Side-chain swaps in an antibody against a Microvirga DUF6894 protein

The target is a DUF6894 domain-containing protein from Microvirga.

Target sequence: MRCFFHLVSNHDEIIDNAGIEVQDLESAKAQAQTAIEELRAEIGTEAHDWSGWRLEIVCPLGTLLHSVQLTQSIH

Starting antibody Fv, with heavy (H:) and light (L:) chains each numbered sequentially: VH: QVQLVQSGAEVKKPGSSVKVSCKASGGTDISRVVSWVRQAPGQGLEWMGGIDPDFDITNYAQKFQGRVTITADESTSTAYMELSSLRSEDTAVYYCARPPENGIELEFWGQGTLVTVSS VL: DIQMTQSPSSLSASVGDRVTITCRASQSIYSYLNWYQQKPGKAPKLLIYAASTLQSGVPSRFSGSGSGTDFTLTISSLQPEDFATYYCQQQYHNSGTFGQGTKVEIK

Computed backbone of the complex, before any changes:
């Protein structure tokens, strides 16, 4: 089954145009978590604030399957 | 070459139901997702709902909630849309549409099925 | 359901004119917006997807722009075959709502 991983905030977006093949929703969530960690490792050297960003998992119908906040505690 | 072939035109009485089929053939670059869109005479396009059989998800436009049922038979590459409690304003051409394998945009469209509701 | 408002509802133009059609969403749909062309008696034809990506086989005189709530379809130099009705469609979360359409007629 195919789904898409989008990074979105109130004002910005990084849209997944290719999508990814997954076995089920739990596999999609696990892969999304891995992608977040890899993305943070590449961008985190810029001290970027991910407040208000989320990763959205959507199916090809456009249905939101899952949403994960990309929260970096500043506290 | 991907083709979406819909069932033939139907004439129905008010209060009855109609079930339109949409069969995909001729390609592998097509999503299993199906959207249903209708167009009343002289009117615009109206999204009715859609189905993703892989995630077992069905979405309906609020206007049709409770009257529309969308199903899919993966073994025959066929989707169905059933509209119940038909009224004269349901007279329209009903289209099925599918995205490409790697997108959500409705690239592939059926030829349309005219449903006429009259007494 | 997200509401899509197209402007104008109709327009008259001559061959060679630059034509601009706008679409506004009731809430942010990011770049989840498609443009379709429909001629009488035919199924809609996809022109633009993801707000600005031209579909394969569509002439380069068609272009799309915008994100969030405001979107534009532009035909840089109208051709005789472009007289049709144009629709926007959003495909953000749980719906696929269309605008009411814009009819482009010969002047």

All structures and binding outcomes here are computational estimates, and none has been measured.

The first round makes the swaps H:Pro53Ser/L:Tyr32Asn. The proline has no steady target contact, while the tyrosine lies against target His6 and Ile15 and hydrogen-bonds to the histidine. The design is predicted to bind more tightly and becomes the running best. Neither new residue holds a contact, but H:Ile104 reaches target Gly62, and H:Glu101 gains a salt bridge to target Arg2 while nearing the like-charged Glu21. The benefit may be indirect and cannot be assigned to either swap.

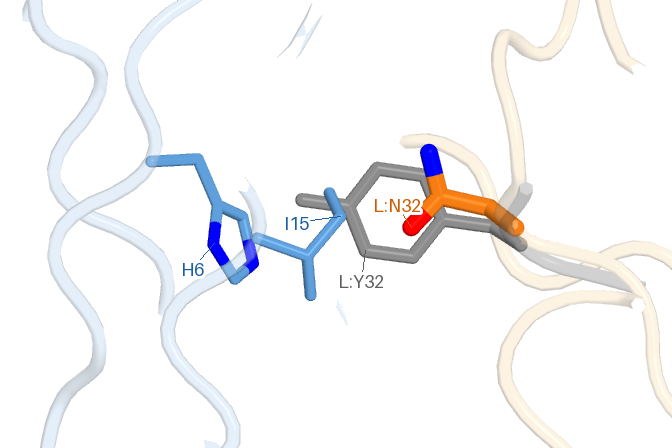
L:Tyr32Asn beside His6 and Ile15, with the old side chain gray, the new one orange and target residues blue. Here and below, any dashes link polar atoms that lie close in one sampled model; the text goes by what most predictions agree on, which may be fewer bonds.

Round two, H:Ile104Met, replaces a side chain resting on target Phe4, Pro60 and Gly62. The modelled interaction gets stronger, and the swap is kept. Methionine touches only Phe4 and Pro60, and the H:Glu101 salt bridge disappears. The contacts do not explain the gain, though a flexible, unbranched chain may fit the two rings better.

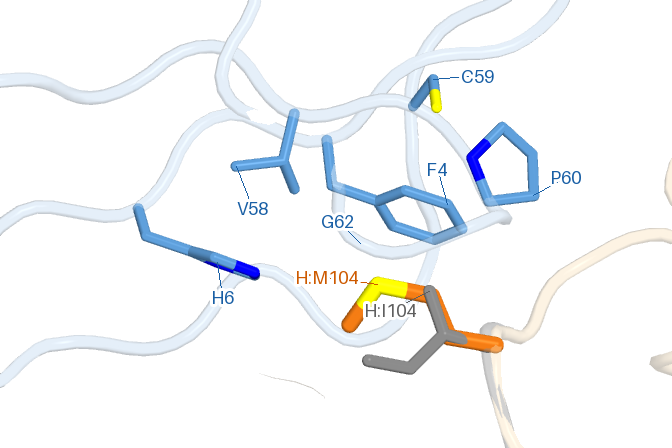
H:Ile104Met with target Phe4, Pro60 and Gly62.

Next comes L:His93Asn. The histidine hydrogen-bonds to target Glu56, leans on Leu64 and pairs its backbone with those of Gly62 and Thr63. Predicted binding is weaker, so histidine stays. Asparagine merely grazes Gly62, and new contacts from L:Asn94 to target Thr63 and Leu64 apparently cannot replace the ring's mix of packing and polar bonding.

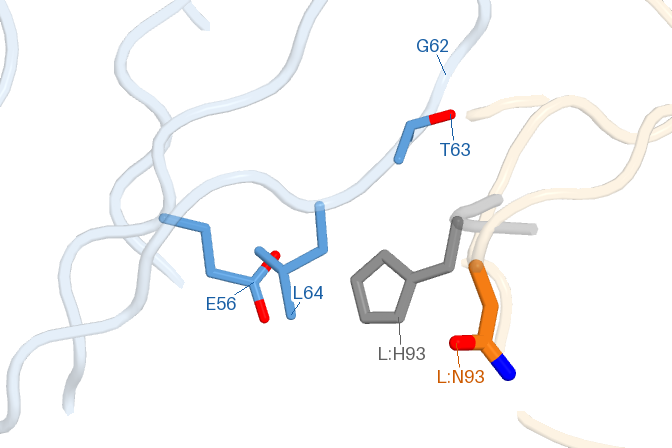
L:His93Asn with target Glu56, Gly62, Thr63 and Leu64.

H:Val33Ala trims a side chain that meets target Pro60 and Leu61. The modelled interaction is about the same, and the running best stands. Alanine still reaches both residues, suggesting that a small nonpolar group suffices here.

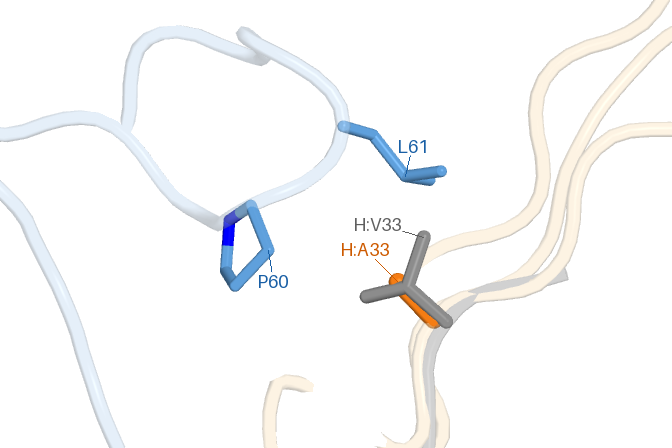
H:Val33Ala with target Pro60 and Leu61.

Round five tries H:Asp54Phe/H:Ile57Tyr, where the old residues touch target Met1 and Thr63, respectively. This design is predicted to bind far more weakly and is dropped. It has no reliable bound arrangement from which to read contacts. Two added aromatic rings may crowd the second heavy-chain loop, but either could be responsible.

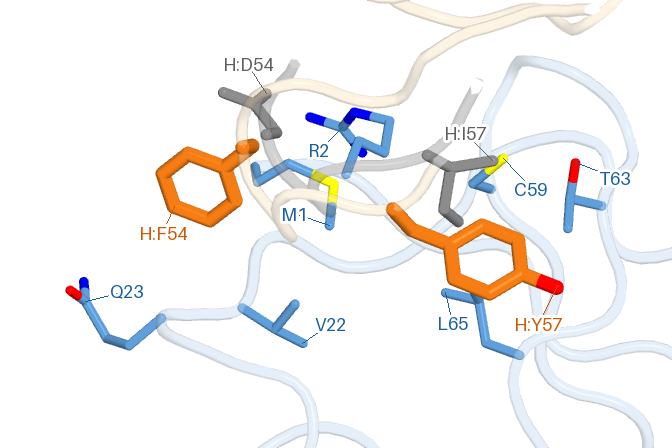
H:Asp54Phe/H:Ile57Tyr with target Met1, Cys59 and Thr63.

H:Asp52Tyr enlarges a residue of the same loop that sits against target Cys59. The modelled interaction gets weaker, and aspartate is retained. Tyrosine covers target Met1, Cys59 and Pro60 and hydrogen-bonds to the Arg2 backbone, but H:Asp54 loses Met1, and H:Phe55 loses Arg2 and Cys59. The ring seems to win its contacts by displacing its neighbours.

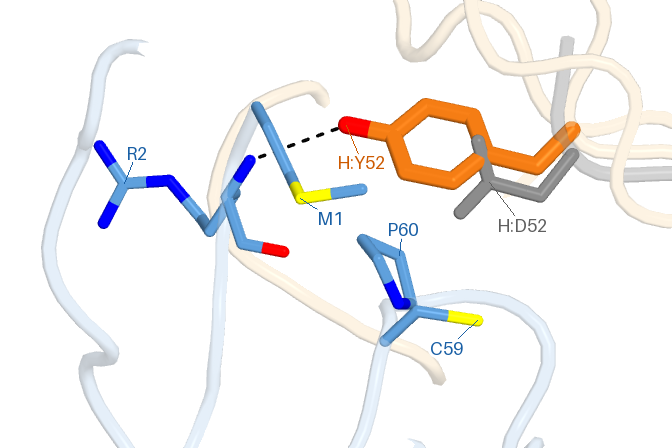
H:Asp52Tyr with target Met1, Arg2, Cys59 and Pro60.

Round seven combines H:Asp54Asn/L:Ser31Tyr. The aspartate touches target Met1, and the serine hydrogen-bonds to target Glu13 through both backbone and side chain. Predicted binding is much weaker than for the running best, so both swaps are discarded. Asparagine keeps Met1, while tyrosine keeps the backbone bond but trades the side-chain bond for packing against Glu13 and Ile15. L:His93 also loses its backbone bond to target Thr63. Serine's short hydroxyl may suit the Glu13 carboxylate better, although this round does not separate the swaps.

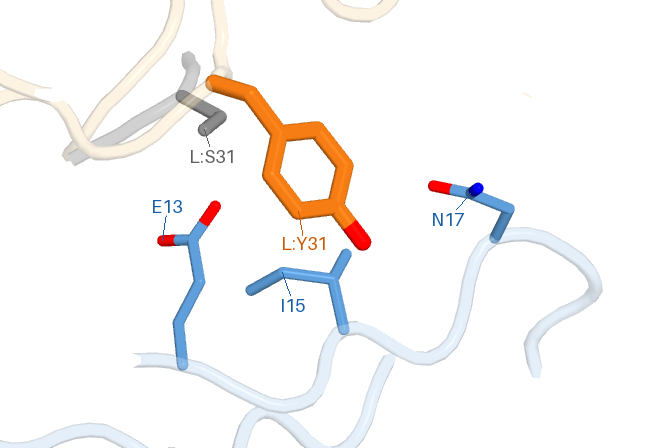
L:Ser31Tyr with target Glu13, Ile15 and Asn17.

H:Asp54Asn/H:Ile57Ser again alters the residues lying against target Met1 and Thr63. The modelled interaction gets far weaker, and the running best is unchanged. The antibody cannot be placed on the target with confidence, so no contacts explain the result. Losing isoleucine's nonpolar surface beside Thr63 is one plausible cost.

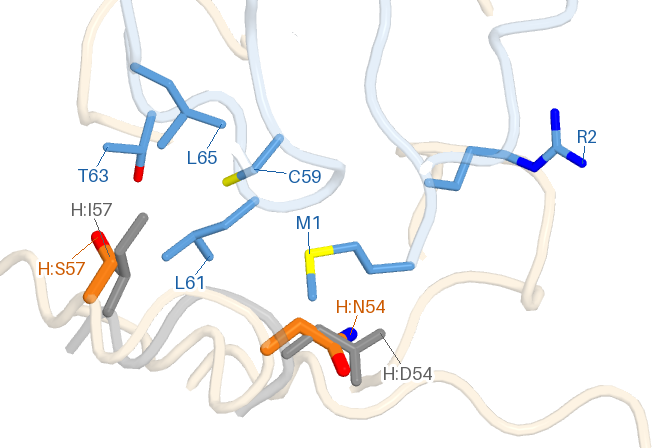
H:Asp54Asn/H:Ile57Ser with target Met1, Cys59 and Thr63.

Round nine, L:Ile29Val/L:Asn32Ile, changes two residues in the first light-chain loop that lack steady target contacts. The design is predicted to bind more tightly and takes over as the running best. L:Val29 stays out of contact, L:Ile32 settles against target Ile15, and L:Tyr92 adds packing on target Glu56. The hydrophobic pairing of two isoleucines is a likely contributor, though the valine may help by shaping the loop.

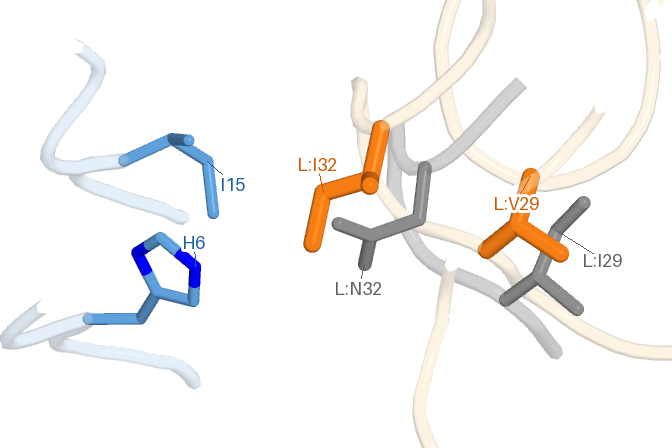
L:Ile29Val/L:Asn32Ile with target His6 and Ile15.

In H:Gly50Asn/H:Asn59Asp, the outgoing glycine just brushes target Leu61, and the outgoing asparagine hydrogen-bonds to target Thr63. Predicted binding hardly changes, and the pair is not adopted. H:Asp59 preserves the hydrogen bond. H:Asn50 and H:Pro99 now press on Leu61 while H:Asp52 leaves it, so gains and losses may cancel.

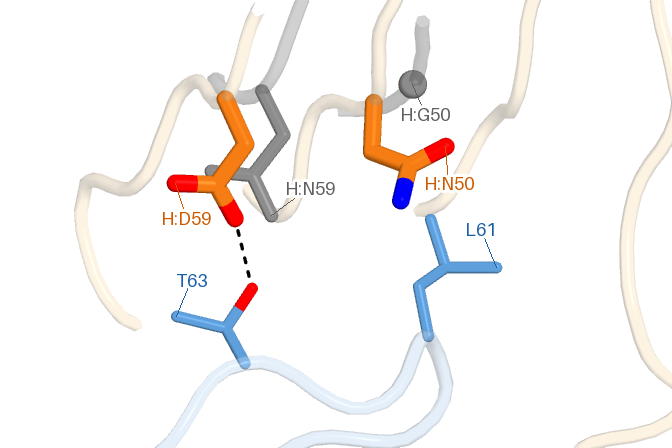
H:Gly50Asn/H:Asn59Asp with target Leu61 and Thr63.

Round eleven tests H:Met104Ile/L:Gln91Leu. The methionine lies on target Phe4 and Pro60, and the glutamine skims Pro60, Leu61 and Gly62. The variant is predicted to bind more weakly and is set aside. Isoleucine keeps methionine's partners, and leucine skims only Gly62. Elsewhere, H:Asn102 stops packing against target Arg2, and L:His93 loses its Thr63 backbone bond. The result fits the earlier preference for methionine, but leucine may share the blame.

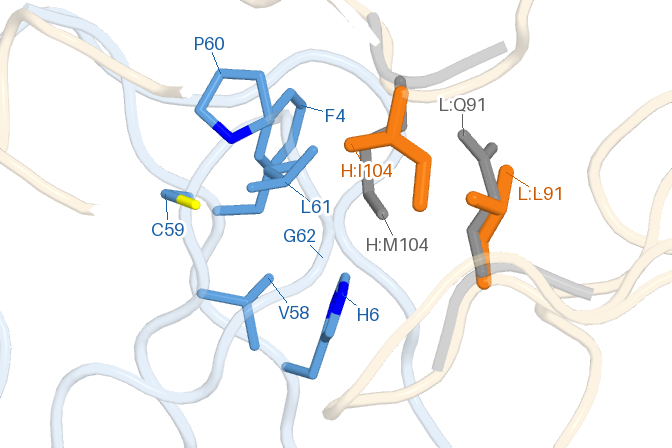
H:Met104Ile/L:Gln91Leu with target Phe4, Pro60, Leu61 and Gly62.

H:Val33Ala/H:Glu101Lys shortens the valine on target Pro60 and Leu61 and reverses the charge of a residue whose backbone bonds to target Arg2. The modelled interaction holds roughly level, and neither swap is carried forward. Alanine now meets only Leu61, lysine makes glancing contact with target Arg2 and Glu21, and L:Tyr92 loses its packing on target Glu56. A negative charge at H:101 appears dispensable.

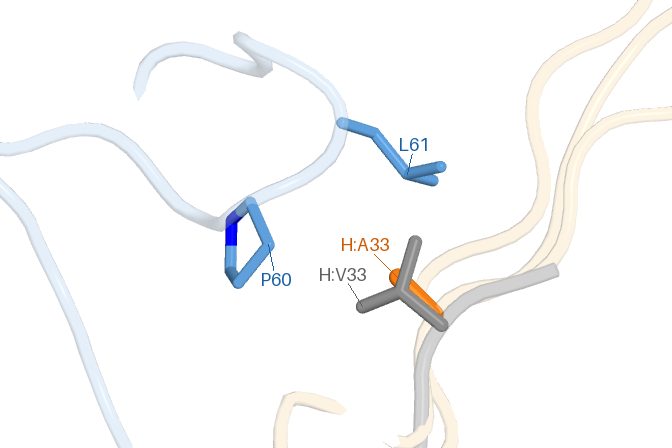
H:Val33Ala beside target Pro60 and Leu61.

Round thirteen introduces H:Phe55Asn/H:Gly103Pro. The phenylalanine spans target Met1, Cys3, Cys59 and Leu65, all in strands, while the glycine lightly touches target Phe4, Asn17 and Pro60. Predicted binding weakens sharply, and the running best stands. Asparagine keeps Met1 and bonds to the Arg2 backbone but leaves the rest of the nonpolar patch. Proline grazes Phe4 and Asn17, and several other contacts shift. A polar group may suit the patch poorly, or proline may restrict a third heavy-chain loop that needs glycine's freedom.

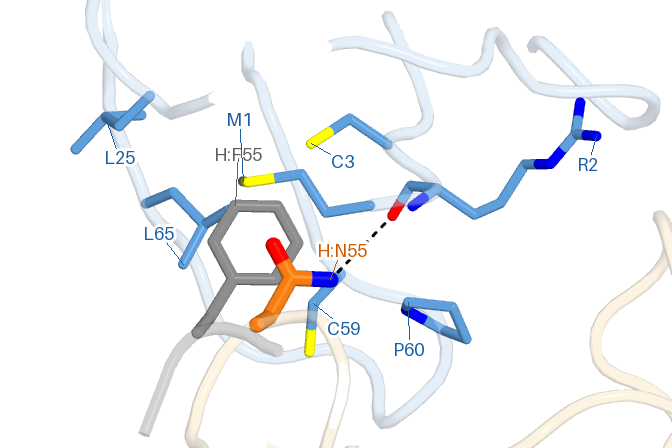
H:Phe55Asn with target Met1, Arg2, Cys3, Cys59 and Leu65.

H:Gly103Ala/L:Tyr30Asn changes the same glycine along with a tyrosine that rests on target Val8 and Glu13 and hydrogen-bonds to Arg54 and the Ser9 backbone. The modelled interaction gets much weaker, and the pair is rejected. Asparagine retains only Glu13, and alanine brushes Phe4 and Pro60. H:Glu101 loses its bond to Arg2, and L:His93 those to Glu56 and Gly62. Asparagine is probably too short to bridge the tyrosine's partners, although losing glycine may also matter.

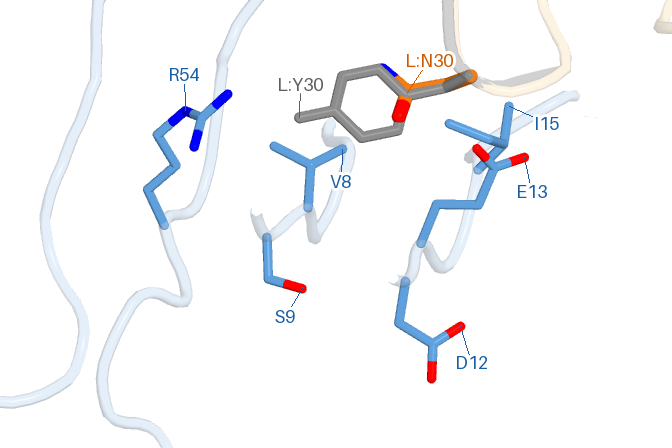
L:Tyr30Asn with target Val8, Ser9, Glu13 and Arg54.

Round fifteen, H:Asp54Asn/H:Phe55Ala, replaces the aspartate on target Met1 and the ring across Met1, Cys3, Cys59 and Leu65. The design is predicted to bind about as tightly as the running best, which stays in place. Both new residues touch only Met1, and H:Ile57 picks up Cys59 as H:Asp52 loses it, perhaps compensating. Neither the charge nor the ring seems essential. That shifts suspicion for earlier losses toward L:Ser31Tyr, H:Ile57Ser and H:Gly103Pro, without clearing asparagine at H:55.

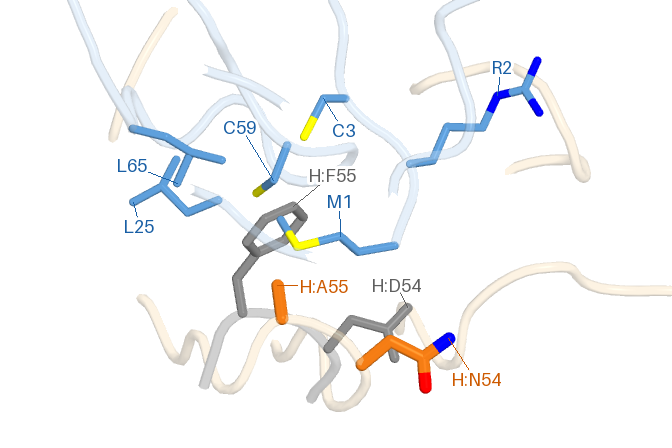
H:Asp54Asn/H:Phe55Ala with target Met1, Cys3, Cys59 and Leu65.

H:Glu101Trp places a large aromatic group on the residue whose backbone bonds to target Arg2. Predicted binding is essentially unchanged, and glutamate remains. Tryptophan lies against Arg2 as H:Asn102 loses that packing. L:His93 gives up its bonds to target Glu56 and Gly62, while L:Asn94 gains one to the Leu64 backbone. These exchanges appear to balance.

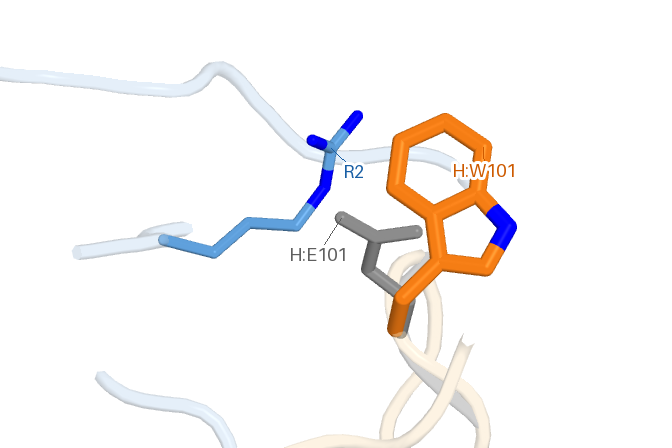
H:Glu101Trp with target Arg2.

The best design overall comes from round nine and carries H:Pro53Ser/H:Ile104Met/L:Ile29Val/L:Tyr32Ile. It is predicted to bind far more tightly than the starting antibody, with moderate confidence in the modelled interface.

Final sequence: VH: QVQLVQSGAEVKKPGSSVKVSCKASGGTDISRVVSWVRQAPGQGLEWMGGIDSDFDITNYAQKFQGRVTITADESTSTAYMELSSLRSEDTAVYYCARPPENGMELEFWGQGTLVTVSS VL: DIQMTQSPSSLSASVGDRVTITCRASQSVYSILNWYQQKPGKAPKLLIYAASTLQSGVPSRFSGSGSGTDFTLTISSLQPEDFATYYCQQQYHNSGTFGQGTKVEIK

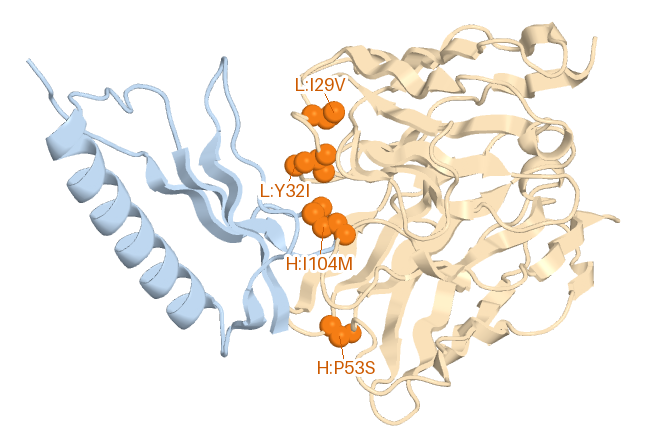
The final complex, with the target pale blue, the antibody pale orange and side chains that differ from the start as orange spheres.

Against this target, the predictions favor well-fitted nonpolar side chains: methionine at H:104 over target Phe4 and Pro60 and, on evidence from paired swaps, isoleucine at L:32 against Ile15 and at H:57 against Thr63. They also favor histidine at L:93, where it can both pack and hydrogen-bond near target Glu56 and Leu64. L:Tyr30 and L:Ser31 probably carry the polar contacts around target Ser9, Glu13 and Arg54.

There is more latitude at H:33, H:59 and H:101, and H:55 accepts alanine alongside H:Asn54, though none of these changes improves predicted binding. The predictions argue against added aromatic bulk in the second heavy-chain loop, most clearly at H:52. Less certainly, they disfavor replacing H:Gly103, enlarging L:Ser31, or putting short polar side chains at H:55, H:57 or L:30.